Researcher: The target is phospholipase A2 from birds.

Target sequence: MRNLLLAVLLACGNVLQLERMIRAATGRSALLSYSWYGCFCGIGGSGTPVDATDRCCQAHDCCYRRLREGGCSPLITPYRFSSSHGHSACSEYGPGSGSSTGPAPTCLCDTAVASCFASALRSYNNSYRFYLKLKCQGSKLQC

Starting minibinder: MSFLDKIDISGFSESQKEIYRAFKRAYKRLGNFEEAAQELIERVKDLDEDNLVFAPALILVAKEYYLKSQ

A model of the two together, with the target as the first chain:
């Protein structure tokens, strides 16, 4: 199982780092728990967020949109981070840090969503886990 | 050349390659990323855990390449 997941994630780059960060903050696999959730988590991107967890995803989508508008490809851009007691800190050095000495912008988006998910765990609703996107009527992502 | 061709599948298992091909066929037929992704999720949701984890990882990476192609 781990080797198959690793083979997929080597092809996917940053998805492994996002998965590890979310797991550190929530104790849950992001791929299993958050990849189809609500209207904005994972493959969604329209309508009204269904709850606090979905609002975390909406904010993360907006964070990634800003990076894409700046020419980044966040889901395939690696970065380095460390975690302690469920809190993650982005490295100021390594992949994705750019020409400045600051942390990788993708890493900052991901720490924000991991923290947001942890804060919303109490209201996580399993009935939204495999949400049918036809129910997400309305405008595309508004930032 | 399709945005899906940018994904290196040489390391995929045969079942993973079948999922990739199913996604590629769904996108070719539907012409819509979200509809093709939804169809793939419906196809895999009752499979074993390895495939249930693989398909969303594939879709997320494919989304990045898709958005770059627009």
């Amino acid at each position: 199982m781990r080797n198959l997941l690793l083979a997929v994630l080597l092809a996917c780059g940053n998805v492994l780092q996002l998965e590890r960060m979310i797991r550190a903050a929530t104790g849950r696999s992001a791929l299993l728990s958050y990849s189809w959730y609500g209207c904005f988590c994972g493959i969604g991107g329209s309508g009204t967020p269904v709850d606090a967890t979905d609002r975390c995803c909406q904010a993360h989508d907006c964070c990634y949109r800003r990076l894409r508008e700046g020419g980044c490809s966040p889901l395939i851009t690696p970065y380095r981070f460390s975690s302690s007691h469920g809190h993650s800190a982005c490295s100021e050095y390594g992949p994705g840090s750019g020409s400045s000495t600051g942390p990788a912008p993708t890493c900052l988006c991901d720490t924000a969503v991991a923290s947001c998910f942890a804060s919303a765990l109490r209201s996580y609703n399993n009935s939204y886990r495999f949400y049918l996107k036809l129910k997400c009527q309305g405008s595309k992502l508004q930032c | 050349m399709s945005f899906l061709d940018k994904i290196d599948i040489s390391g995929f298992s045969e079942s993973q390659k079948e999922i990739y091909r199913a996604f590629k066929r769904a996108y070719k037929r539907l012409g819509n990323f979200e509809e093709a992704a939804q169809e793939l999720i419906e196809r895999v949701k009752d499979l074993d855990e390895d495939n249930l984890v693989f398909a969303p990882a594939l879709i997320l990476v494919a989304k990045e390449y898709y958005l770059k192609s627009q």

Modeller: All structures and binding effects here are computed predictions, and none are measurements.

Researcher: Briefly, what does changing the binder by I41G do to predicted binding?

Modeller: It improves it. The starting design has no reliable pose, whereas this mutant docks with G41, in helix 3, just grazing the target's W36. Removing isoleucine's branched side chain may make room for that large ring. I41G becomes the running best.

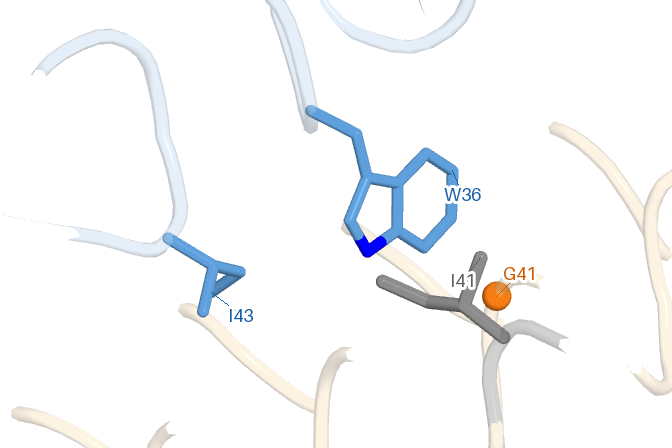
I41G near target W36 and I43, with the old side chain gray, the new one orange and target residues blue. The close-ups each come from a single predicted structure, whose polar contacts are dashed; the text counts only contacts that most of the models share.

Researcher: Does E64P compromise predicted binding relative to the running best?

Modeller: Yes, it does. Binder E64, in helix 4, forms a salt bridge with target R68, lies against loop residues S73 through I76, and hydrogen-bonds to the L75 backbone. With proline, the pose becomes uncertain. Proline has no charge and tends to disrupt helices, and either could matter. E64 stays.

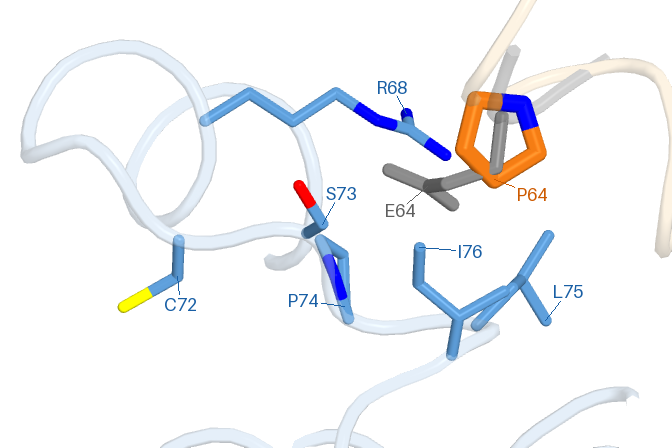
E64P laid onto the earlier pose, beside target R68 and C72 through I76.

Researcher: How does the D50N/A57P mutant stack up against the running best?

Modeller: Behind it in predicted binding. Both positions are in helix 4, where D50 has no consistent target contact and A57 rests on target L31. The mutant has no dependable pose. Proline may distort the helix, but the changes come together, so neither can be singled out. Both are dropped.

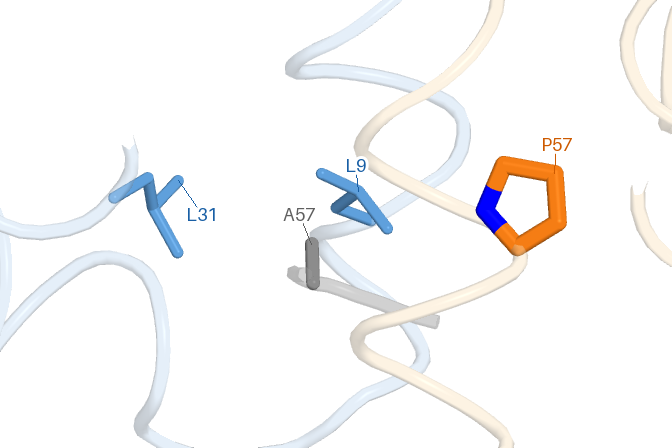
A57P laid onto the earlier pose, near target L9 and L31.

Researcher: Does P56L strengthen binding to the target?

Modeller: No, predicted binding gets much weaker. Binder P56, in helix 4, nestles against target L31, S35 and W36, and with leucine no convincing pose emerges. The space probably cannot take a longer side chain, even a hydrophobic one. The change is discarded.

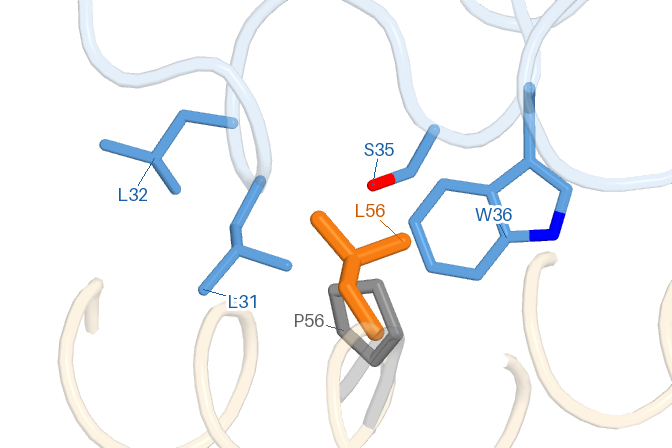
P56L laid onto the earlier pose, among target L31, L32, S35 and W36.

Researcher: Would G11K be worth keeping for binding purposes?

Modeller: Not especially, as predicted binding barely changes. G11 sits in a binder loop without regular target contact, and lysine only brushes target N3. The position seems peripheral, and the running best stays as it is.

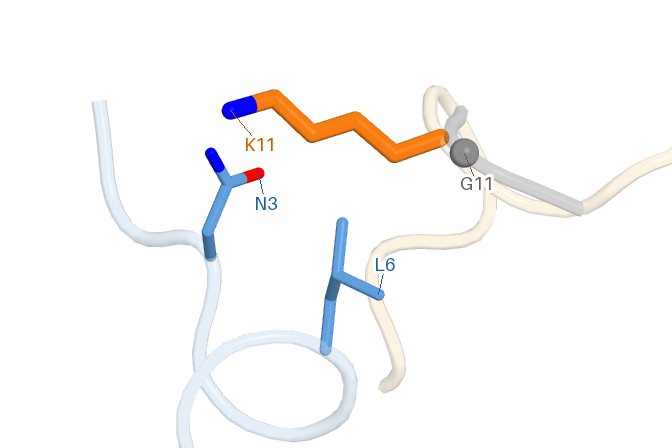
G11K near target N3 and L6.

Researcher: And A57Y, in brief?

Modeller: It has essentially no predicted effect. Alanine contacts target L31, while tyrosine lies against C12 and V15 instead. There seems to be room for a ring, but it may simply trade one hydrophobic contact for another. A57 stays.

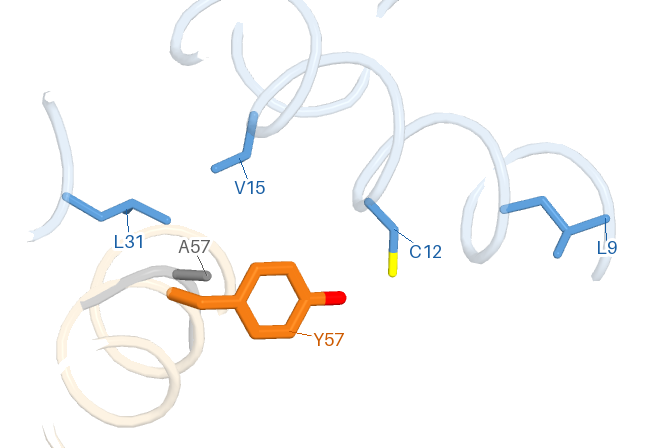
A57Y with target L9, C12, V15 and L31.

Researcher: Does K68Q in the binder compromise binding?

Modeller: No, it's a predicted improvement. Lysine, in helix 4, only skims target S73 and I76, whereas glutamine hydrogen-bonds to S73. A neutral amide plausibly suits that hydroxyl-bearing loop residue. Elsewhere, binder Q38 gains contact with target L132, and binder I59 loses target I43. The running best is now I41G/K68Q.

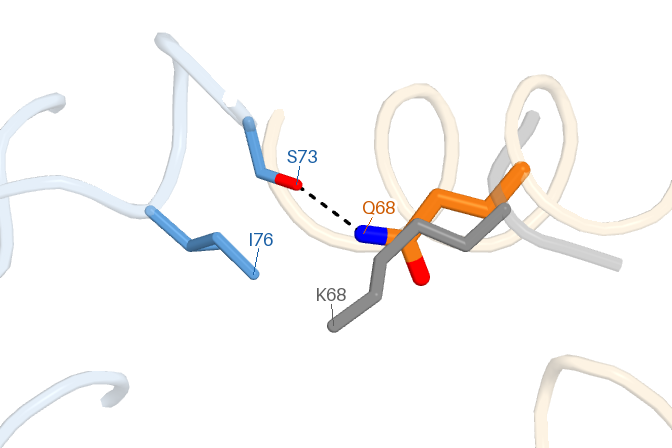
K68Q beside target S73 and I76.

Researcher: How does the K63W mutant compare with that?

Modeller: It's predicted to come out ahead. Lysine, in helix 4, hydrogen-bonds to the backbone of target G42 and G44. Tryptophan gives up those bonds and leans on target I43. The pose shifts, bringing binder F33, E34 and I59 against I43 too. Enclosing this hydrophobic loop residue seems to outweigh the lost polar bonds. K63W joins the running best.

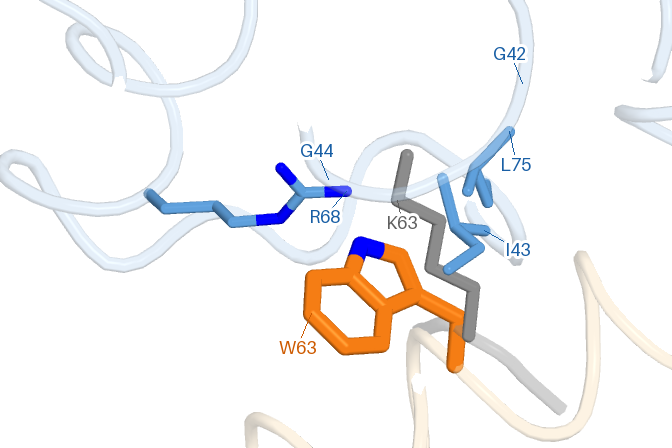
K63W with target G42, I43, G44, R68 and L75.

Researcher: Does E49D strengthen binding?

Modeller: No, binding is predicted to be far weaker. Binder E49, in helix 4, packs against target L32, which aspartate hardly reaches. The charge is the same, so glutamate's extra carbon may matter, for reach or for helix stability. The lost contact alone does not readily explain so large a drop. E49 stays.

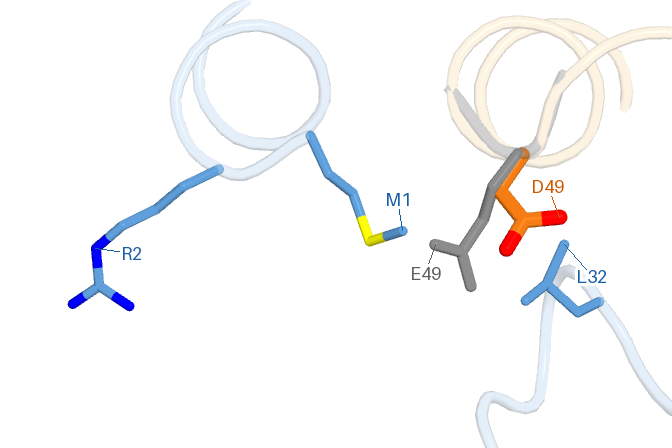
E49D near target M1, R2 and L32.

Researcher: If L52F were adopted, would it be worth keeping?

Modeller: Yes, predicted binding improves. Leucine and phenylalanine at this helix 4 position both contact target L32 and F130, but the broader ring may fill the space better. Binder F54 also gains contact with target V8, and binder V61 with target C12, so the benefit may be partly indirect. L52F is carried forward.

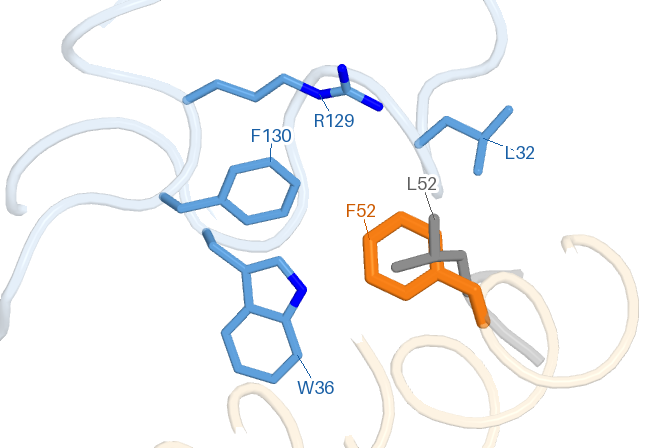
L52F among target L32, W36, R129 and F130.

Researcher: Briefly, R21E/P56A and binding?

Modeller: The pair is predicted to improve it. Position 21, in helix 2, has no lasting target contact before or after. A56 keeps proline's contacts with target L31 and W36 but loses S35. Binder A37 gains a backbone hydrogen bond to W36, F52 now meets W36, and Q38 picks up target L132, while binder F12 loses target V8.

A small, helix-friendly residue at 56 would fit both this result and the P56L one, though neither change is tested alone. Both enter the running best.

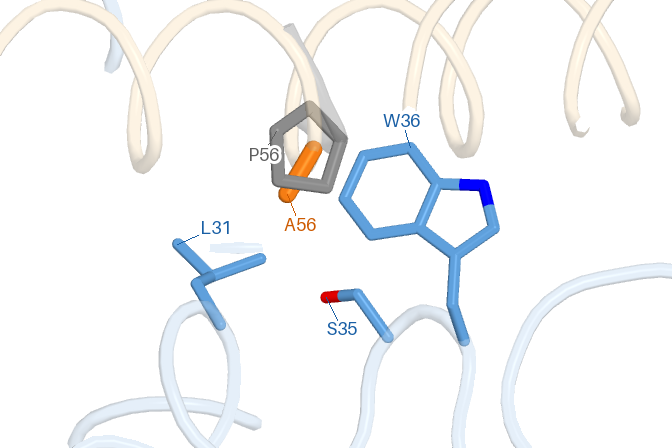
P56A against target L31, S35 and W36.

Researcher: On this background, does G11K compromise binding?

Modeller: No, it's predicted to match the running best. Glycine again has no stable target contact, and lysine this time just grazes target A7. The loop still looks marginal to the interface, and G11 remains.

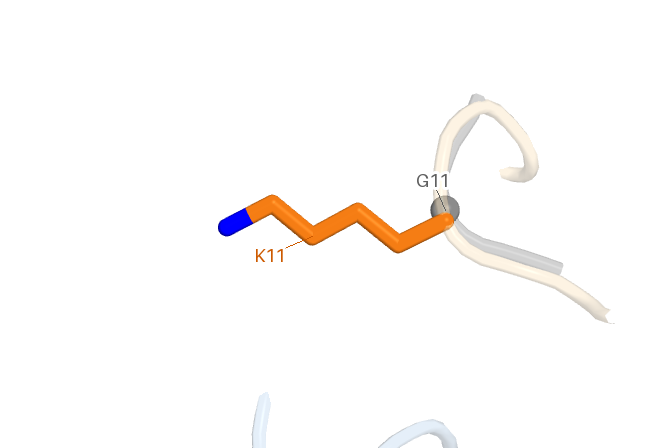
G11K, with no target residue close enough to be drawn.

Researcher: How does the V53A mutant stack up?

Modeller: Roughly level in predicted binding. Valine, in helix 4, touches target L31 and L32, and alanine keeps only L31. Binder A57 gains contact with target L9, which may offset the loss. The change is not adopted.

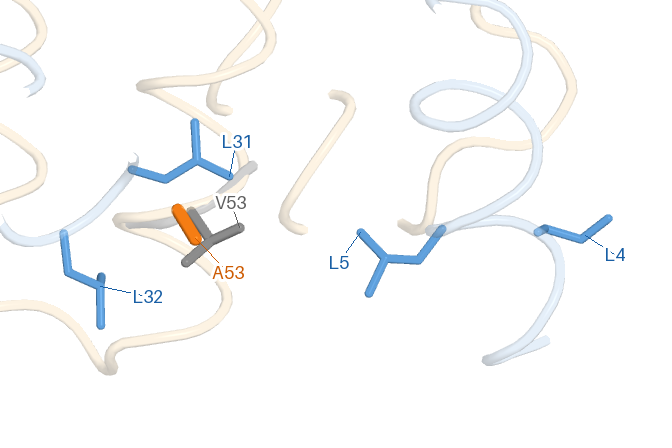
V53A near target L4, L5, L31 and L32.

Researcher: Does V61A strengthen binding?

Modeller: No, predicted binding falls sharply. Valine, in helix 4, makes only light contact with target C12, V15 and I76. Alanine just brushes V15, and neighbouring binder L60 loses target L75. Valine may support the packing around it, which would make it more important than its own contacts suggest. V61 stays.

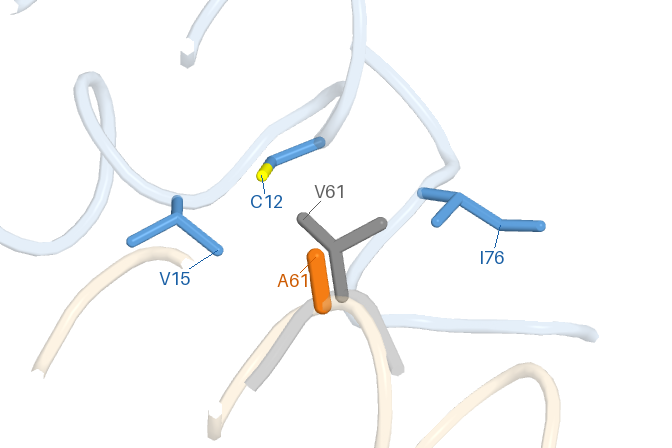
V61A with target C12, V15 and I76.

Researcher: Would Q68V be worth keeping?

Modeller: No, predicted binding declines. Glutamine hydrogen-bonds to target S73, while valine has no polar side-chain group and scarcely touches it. Lysine also lacked that bond, which supports the idea that the amide is useful here. Q68 is retained.

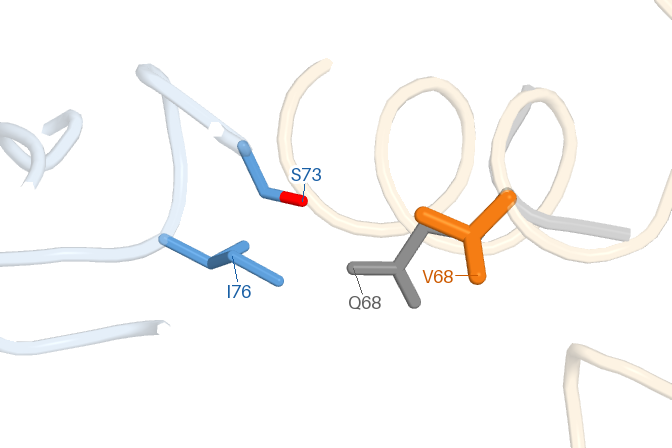
Q68V beside target S73 and I76.

Researcher: In short, what does L67H do to binding?

Modeller: It's predicted to impair it. Both residues, in helix 4, lie against target R68, so the contacts do not explain the decline. Leucine may suit the carbon stretch of arginine's side chain better than polar histidine does. L67 stays.

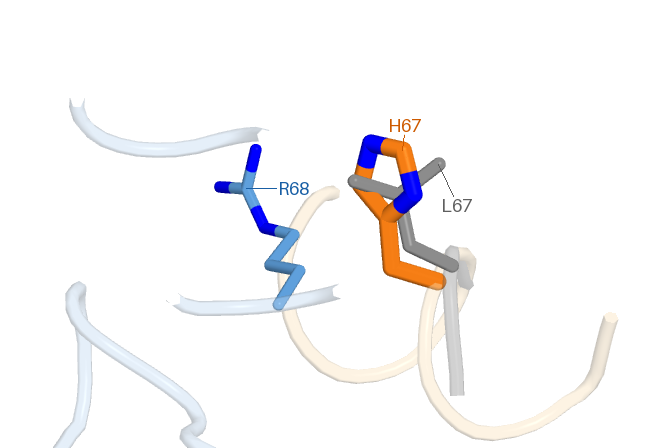
L67H next to target R68.

Researcher: Does L60F compromise binding relative to the running best?

Modeller: Yes, in the prediction it does. Leucine, in helix 4, sits against target V15 and L75. Phenylalanine keeps L75, loses V15 and reaches L31, S35, G42 and I43. However, binder E34 loses its hydrogen bond to the target's G45 backbone, and binder W63 loses target G44. The ring probably crowds that loop and unsettles neighbouring contacts. L60 stays.

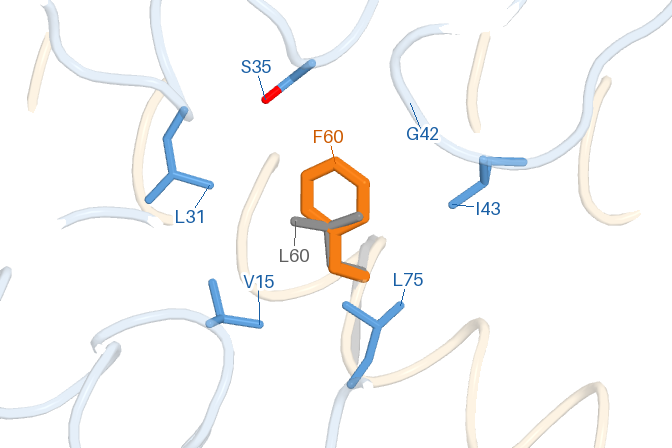
L60F among target V15, L31, S35, G42, I43 and L75.

Researcher: Which design is best overall?

Modeller: The one carrying R21E/I41G/L52F/P56A/K63W/K68Q. It has a confidently modelled interface and is predicted to bind far better than the start.

Final sequence: MSFLDKIDISGFSESQKEIYEAFKRAYKRLGNFEEAAQELGERVKDLDEDNFVFAAALILVAWEYYLQSQ

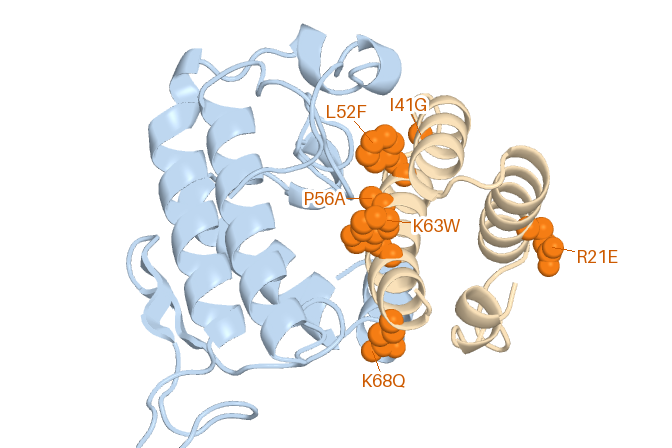
The final complex, with the target pale blue, the binder pale orange and side chains that differ from the start as orange spheres.

Researcher: What does this target want from a binder?

Modeller: The predictions favor close-fitting hydrophobic contacts from helices 3 and 4, edged by polar bonds. Target L31, L32, W36 and F130 form one patch, met by an aromatic residue at binder 52, a small one at 56 and the length of E49. Glycine is favored over isoleucine at binder 41, near W36. Target I43 is covered by binder F33, E34, A37, I59 and W63. Medium-sized aliphatic residues suit binder 60, 61 and 67.

Among the polar contacts, the predictions favor glutamate at binder 64, pairing with target R68 and the L75 backbone, and glutamine at binder 68 for S73. The final model also has binder D50 paired with target R2, and hydrogen bonds from binder E34 to the G45 backbone and from Q38 to the Y131 and K133 backbones, though none of these binder residues is changed alone.

Binder positions 11, 53 and 57 tolerate some variation. The predictions argue against proline at 64 and possibly 57, extra bulk at 56 or 60, shorter side chains at 49 or 61, histidine at 67 and valine at 68.